The binding site on this putative T6SS immunity periplasmic lipoprotein from Enterobacterales poses a mixed chemical problem. Its strands present charged side chains and exposed backbone, while nearby loops offer nonpolar methionine, alanine and proline. A binder, here a nanobody, has to cover the greasy parts without leaving buried polar groups short of partners. Every structure and change in binding described here is a prediction, not a measurement.

Target: MKKHLLLFVPLFLSGCPMGDRINQHPAQAEVINGKLCVFVNQKNVVKNENILNVRIWKGGNNKYVYDKSYAMNPIPLEAGKCIPEISDFNFVSGAIYSITIQTPLNPYKTKFIFNKDGDEVRLEK

Starting nanobody: QVKLEESGGGLVQAGGSLRLSCAASGRTLSSYDNGWFRQTPGKERELVAAIQASDGSTHYADSVKGRFTISRDNAKSTVYLQMNSLKPEDTAVYYCAAFDTPTMTYYWGPGTQVTVSS

Folding the sequences together gives this model.
């Protein structure tokens, strides 16, 4: 997909500054020990903050399928640490998901298609 | 904006019960996370109980589990804390809190005193 933007990419080869992405806050989704792990890499943490909520959206739904608030008892966003509530969530194979980890200043987001065949979990991005 | 006002505090004997109310004005509570906090002199304000806006799920401090119950009446824009089996260590100023996710803003009431005598 990103290679299909080559018409405009050469115009930015001299240094696409991080400022172009100042509102972009990625989270990561990987399979670790056969389980889905959603986390924020140290390099992507904008500021040391507490998590205020964690939300899971499933494609085809008008509402979040999971919405956990920590607003009254915030927990620290620890870089590289799997979010346990996401790891324990029962994802449906073949469905598209968007996950948001919200802090006071920043949302951290990831999107993937979840696939499970027997014990094997794979994510398509 | 929302304004919060607690009521129902007072003096009660150990083993007794009180029900605190937190009335909201300005906006309804239905979209807010709510909490009850308490503070004694010289200590930091601590969470007692919380209720989540999205599904009404609750959380309690270990020291009050099984004795206190948080609930919410969205039609009356009121959050309650039912306090049973009160102990002298429950003596504190109790504060109602609301959190508005779209604005990332906390709202606090002025507090109500609860005093539990031996």
């Amino acid at each position: 997909m990103k290679k299909h933007l080559l018409l405009f990419v050469p115009l930015f080869l001299s240094g696409c500054p991080m400022g172009d992405r100042i509102n972009q806050h990625p989270a990561q989704a990987e399979v670790i020990n056969g389980k889905l792990c959603v986390f924020v890499n140290q390099k992507n943490v904008v500021k040391n903050e507490n998590i205020l909520n964690v939300r899971i959206w499933k494609g085809g739904n008008n509402k979040y399928v999971y919405d956990k608030s920590y607003a009254m008892n915030p927990i620290p966003l620890e870089a590289g640490k799997c979010i346990p509530e996401i790891s324990d969530f029962n994802f449906v194979s073949g469905a598209i998901y968007s996950i948001t980890i919200q802090t006071p200043l920043n949302p951290y987001k990831t999107k993937f298609i979840f696939n499970k065949d027997g014990d094997e979990v794979r994510l398509e991005k | 904006q929302v304004k919060l006002e607690e009521s129902g505090g007072g003096l009660v004997q150990a083993g007794g019960s009180l029900r605190l109310s937190c009335a909201a004005s300005g906006r309804t509570l239905s979209s807010y996370d709510n909490g009850w906090f308490r503070q004694t002199p010289g200590k930091e304000r601590e969470l007692v109980a919380a209720i989540q806006a999205s599904d009404g799920s609750t959380h309690y401090a270990d020291s009050v589990k099984g004795r206190f119950t948080i609930s919410r009446d969205n039609a009356k824009s009121t959050v309650y804390l039912q306090m049973n089996s009160l102990k002298p260590e429950d003596t504190a100023v109790y504060y109602c809190a609301a959190f508005d996710t779209p604005t990332m803003t906390y709202y606090w009431g002025p507090g109500t005193q609860v005093t539990v005598s031996s």

Numbering is sequential along each chain, not by an antibody scheme. Initially, the nanobody's Phe37, Leu47, Ala50, Ala97 and Tyr106 surround target Met72. CDR2 hydrogen-bonds to the target strand running from Asp67 to Ser69, and CDR3 reaches target Leu52, Ala71 and Pro104. Each candidate is compared with its parent, the best design so far.

## Candidate 1: Met104→Tyr

Met104→Tyr in CDR3 is predicted to be neutral. Tyrosine rests against target Leu52 and Pro104 just as methionine does, so the ring finds no new partner. The parent stays.

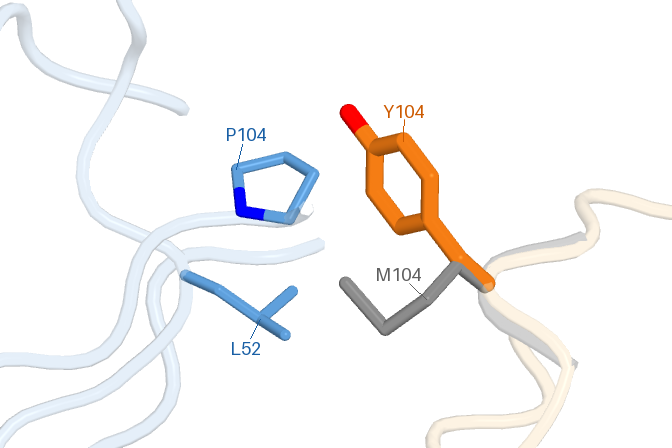
Met104→Tyr near target Leu52 and Pro104, with the parent overlaid on the new pose, the old side chain gray, the new one orange and target residues blue. Throughout, dashed lines are the polar contacts of just the one model drawn; some don't hold up in repeat predictions, and the text doesn't count them.

## Candidate 2: Thr101→Ser

Also in CDR3, Thr101→Ser makes no appreciable predicted difference. Threonine only grazes target Asn53 and Arg55, whereas serine hydrogen-bonds to Arg55. That bond may do little more than replace one to water, and threonine remains.

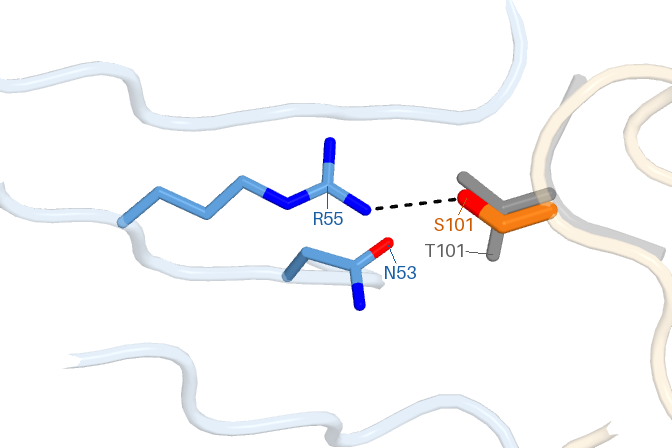
Thr101→Ser beside target Asn53 and Arg55.

## Candidate 3: Gln52→Ser

The CDR2 replacement Gln52→Ser is predicted to be deleterious. Glutamine hydrogen-bonds to the backbone of target Asp67 and Ser69 and lies against Lys68 and Ser69. Serine may be too short to do this, though the candidate cannot be placed reliably enough to tell.

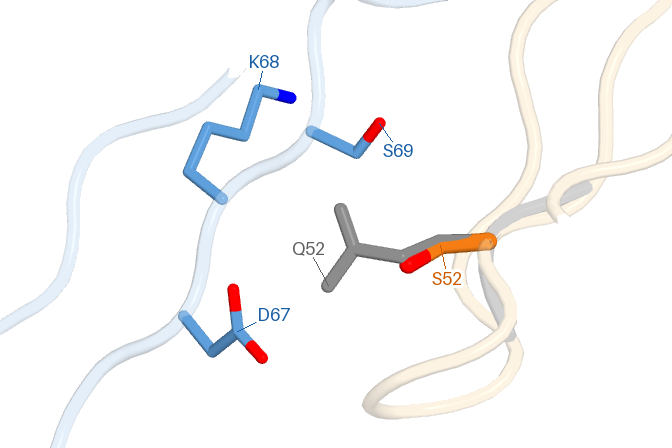
Gln52→Ser overlaid on the parent's pose, with target Asp67, Lys68 and Ser69.

## Candidate 4: Thr101→Leu

Thr101→Leu is predicted to be strongly beneficial. Leucine settles against target Asn53 and Arg55, which threonine hardly reaches. Even polar residues offer packing surface, such as arginine's hydrocarbon stem, and covering it seems worth more here than serine's hydrogen bond. This candidate becomes the parent.

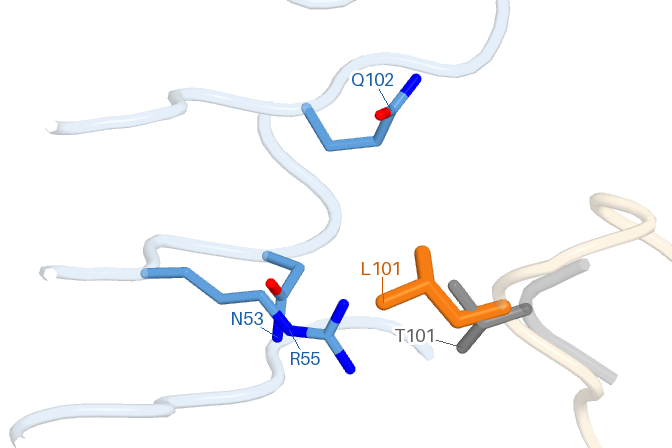
Thr101→Leu with target Asn53, Arg55 and Gln102.

## Candidate 5: Gln52→Ile

For Gln52→Ile, the predicted effect is strongly deleterious. Isoleucine still touches target Ser69, but its side chain cannot hydrogen-bond to the strand, and a new contact between binder Asp33 and target Met72 does not compensate. Together with the serine result, this suggests that the position needs both reach and a polar tip.

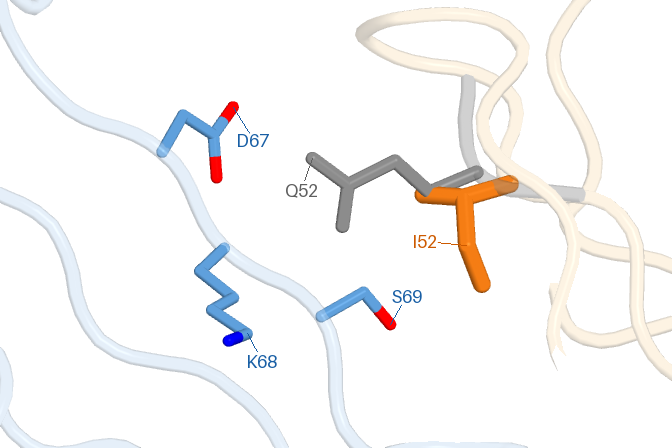
Gln52→Ile beside target Asp67, Lys68 and Ser69.

## Candidate 6: Ala53→Arg

Next door in CDR2, Ala53→Arg is predicted to be highly beneficial. Alanine has no lasting contact with the target, while arginine forms a salt bridge with target Asp67. The charge pair apparently outweighs the loss of binder Gln52's hydrogen bond to the Asp67 backbone. Arg53 joins Leu101 in the parent.

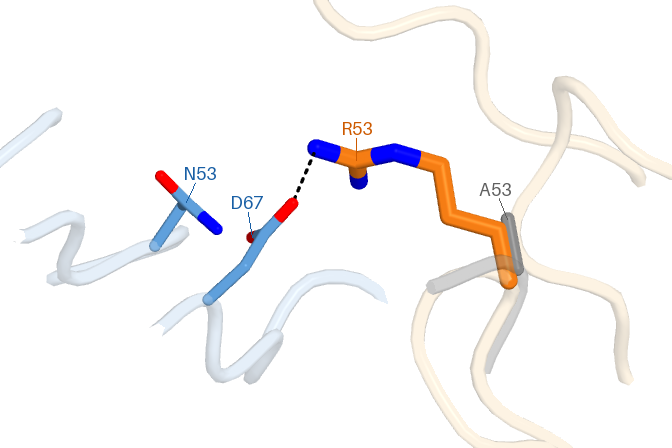
Ala53→Arg with target Asn53 and Asp67.

## Candidate 7: Ala50→Gly

A deleterious effect is predicted for Ala50→Gly in CDR2. Without its methyl group, the residue scarcely meets target Met72. Other contacts shift too: binder Leu47 trades target Asn73 for Pro74, and binder His59 gains packing and a hydrogen bond with Asn73. Meanwhile, binder Gln52 stops packing against target Ser69 and the Arg53 salt bridge disappears. The methyl may help seat the whole loop.

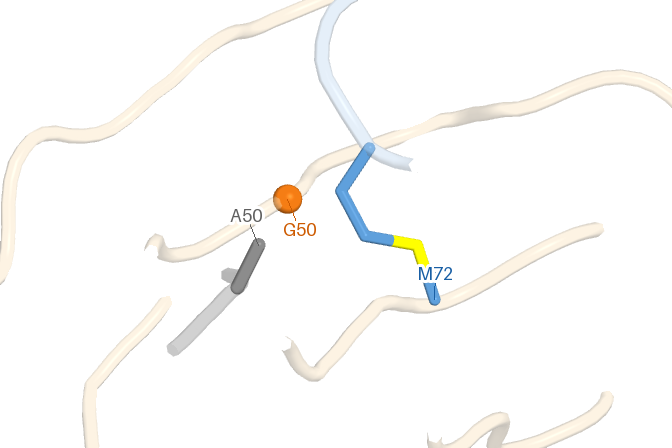
Ala50→Gly next to target Met72.

## Candidate 8: Arg53→Thr

Arg53→Thr is predicted to be strongly deleterious. Short, uncharged threonine gives up the salt bridge to target Asp67 and finds no stable contact of its own. Binder Gln52 recovers its hydrogen bond to the Asp67 backbone, but this looks like a poor exchange.

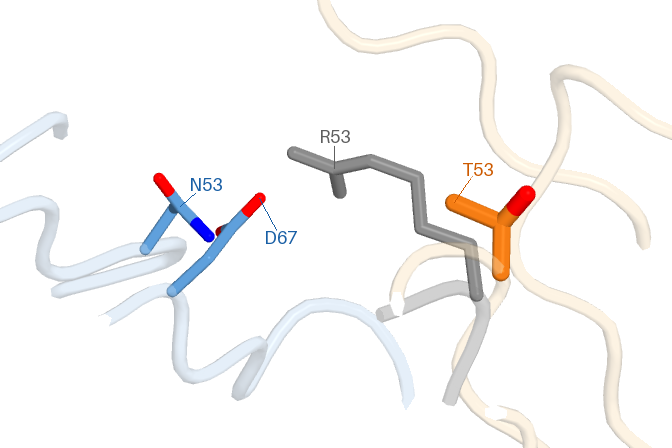
Arg53→Thr with target Asn53 and Asp67.

## Candidate 9: Asn34→Thr

In CDR1, Asn34→Thr comes out neutral in the prediction. Either side chain only brushes target Met72, so there is probably little to gain or lose. The parent keeps asparagine.

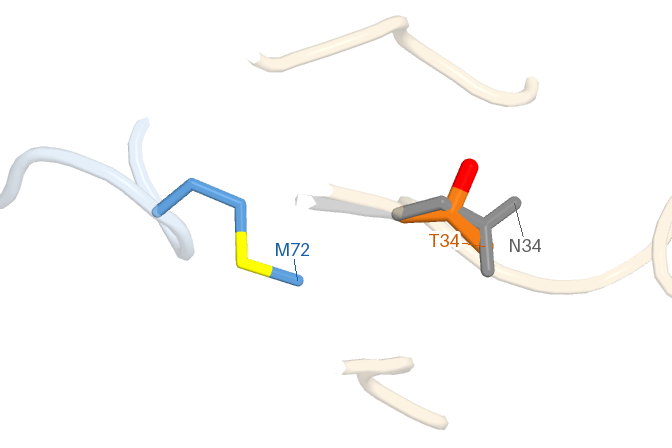
Asn34→Thr near target Met72.

## Candidate 10: Arg53→Leu

The prediction for Arg53→Leu is sharply deleterious. Leucine makes no persistent target contact in place of the salt bridge, and binder Phe99 loses touch with target Leu52. Since alanine, threonine and leucine all fall well short, arginine's advantage likely comes from carrying a positive charge out to target Asp67.

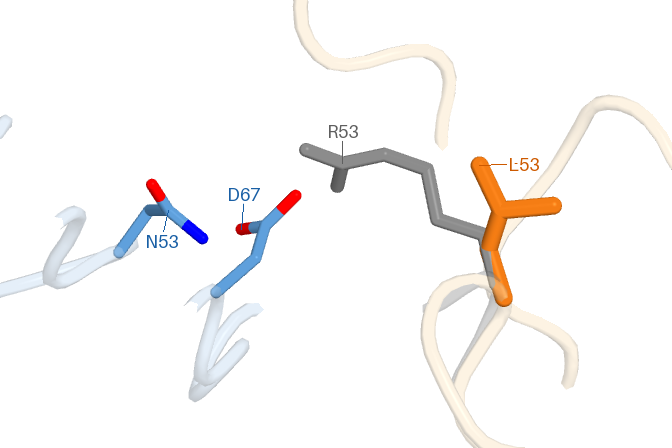
Arg53→Leu beside target Asn53 and Asp67.

## Candidate 11: Ala50→Ile

Ala50→Ile is predicted to be severely deleterious. Alanine sits against target Met72, and no dependable pose shows what isoleucine does instead. Crowding is a plausible cause. With glycine also unfavorable, the space seems suited to about one methyl group.

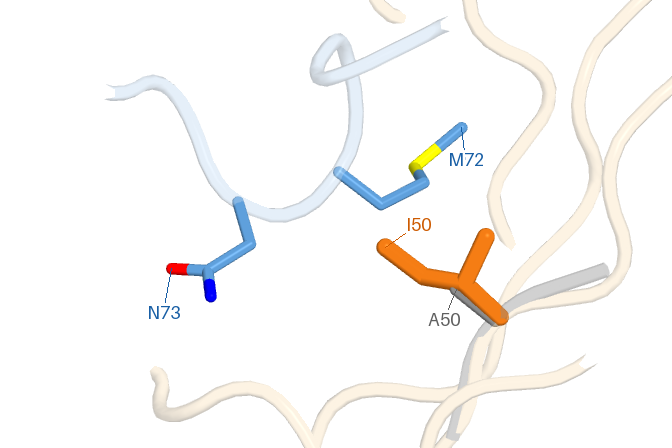
Ala50→Ile overlaid on the parent's pose, with target Met72 and Asn73.

## Candidate 12: Phe99→Pro

The CDR3 replacement Phe99→Pro has a strongly deleterious predicted effect. In the parent, the ring lies against target Leu52 and Ala71. Proline offers less nonpolar surface and restricts the backbone. Either could matter, but this candidate's position on the target is too uncertain to say.

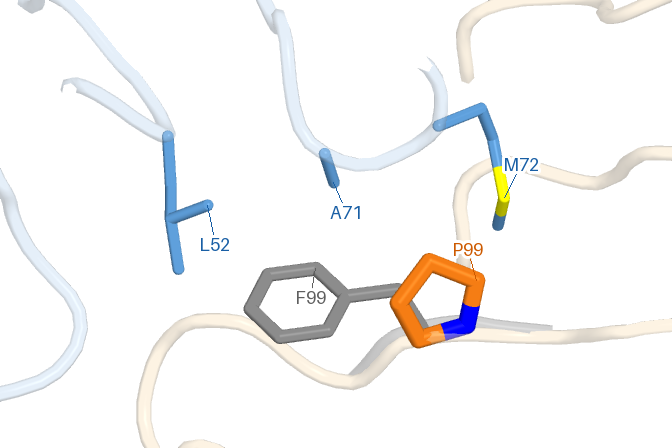
Phe99→Pro overlaid on the parent's pose, with target Leu52, Ala71 and Met72.

## Candidate 13: Met104→Phe

Met104→Phe is predicted to be highly deleterious. In the current parent, methionine contacts target Gln102 and Pro104, and phenylalanine keeps only Gln102. Binder Phe99 also loses target Leu52, and binder Leu101 loses target Arg55, suggesting that the rigid ring disturbs its neighbors. The similarly sized tyrosine is neutral in the starting design, so tolerance for a ring may depend on the surrounding sequence or on the hydroxyl.

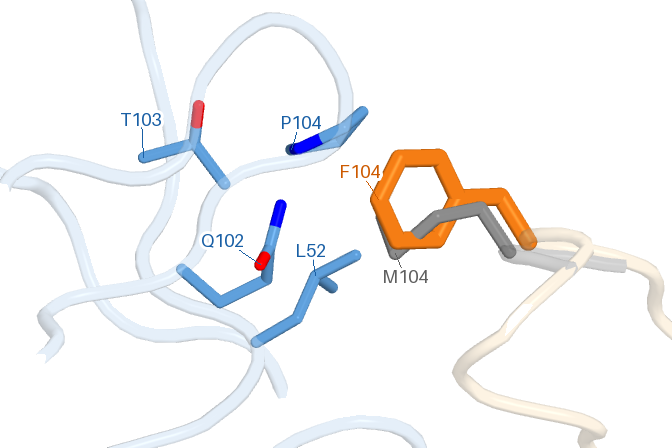
Met104→Phe with target Leu52, Gln102, Thr103 and Pro104.

## Candidate 14: Ala98→Ser

Ala98→Ser in CDR3 leaves predicted binding essentially unchanged. Both residues make only glancing contact with target Met72, and the added hydroxyl gains no target partner. Alanine stays.

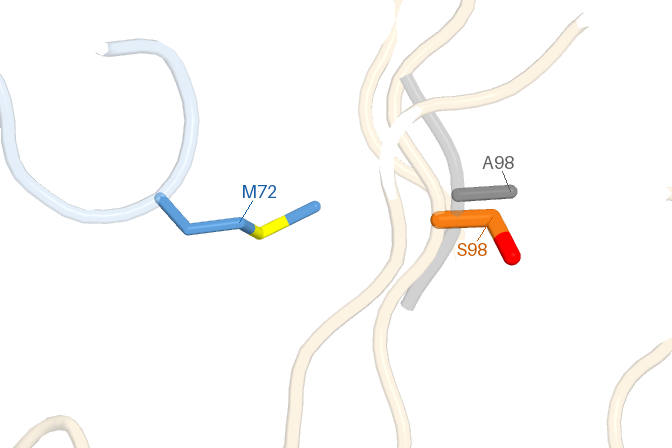
Ala98→Ser near target Met72.

## Candidate 15: Met104→Ile

Met104→Ile is predicted to be beneficial. Isoleucine preserves the contacts with target Gln102 and Pro104, and binder Leu101 now reaches Gln102 as well. A compact, branched side chain may let this part of CDR3 fit more closely. The replacement is kept.

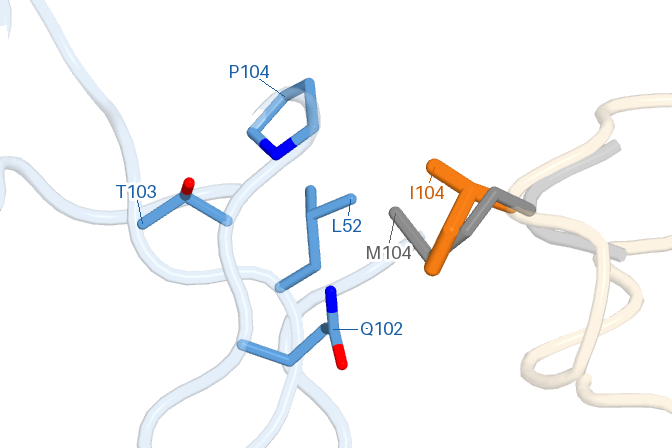
Met104→Ile with target Leu52, Gln102, Thr103 and Pro104.

## The resulting design

The best design combines Thr101→Leu, Ala53→Arg and Met104→Ile. It is predicted to bind far better than the starting nanobody, and its interface is modelled with confidence.

Final nanobody: QVKLEESGGGLVQAGGSLRLSCAASGRTLSSYDNGWFRQTPGKERELVAAIQRSDGSTHYADSVKGRFTISRDNAKSTVYLQMNSLKPEDTAVYYCAAFDLPTITYYWGPGTQVTVSS

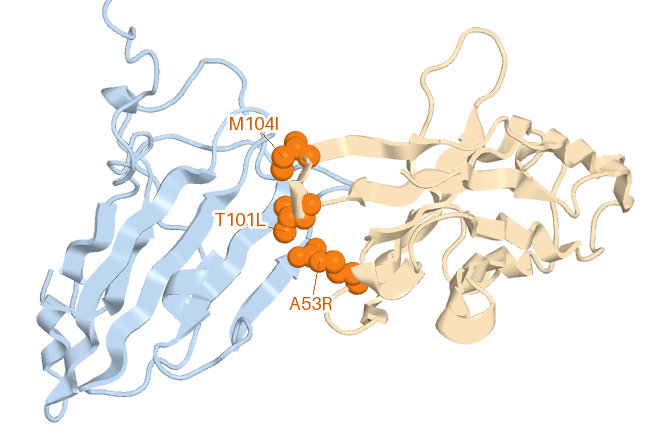
The final complex, with the target pale blue, the binder pale orange and side chains that differ from the start as orange spheres.

## What this target wants

Around target Met72, the predictions favor a nonpolar pocket made of binder Phe37, Leu47, Ala50 and Ala97, with alanine preferred at position 50 over both glycine and isoleucine. Along the target strand they favor polar side chains with reach: Gln52 for the backbone of target Ser69, and positively charged Arg53 for target Asp67. Binder Asp33, Ser54 and Tyr106 add modelled hydrogen bonds, though no replacement tests them.

In CDR3, the predictions favor hydrophobic packing, with Phe99 against target Leu52 and Ala71, Leu101 across target Asn53, Arg55 and Gln102, and Ile104 against target Gln102 and Pro104. They argue against a short or nonpolar side chain at binder position 52, losing the charge at 53, proline at 99 and phenylalanine at 104.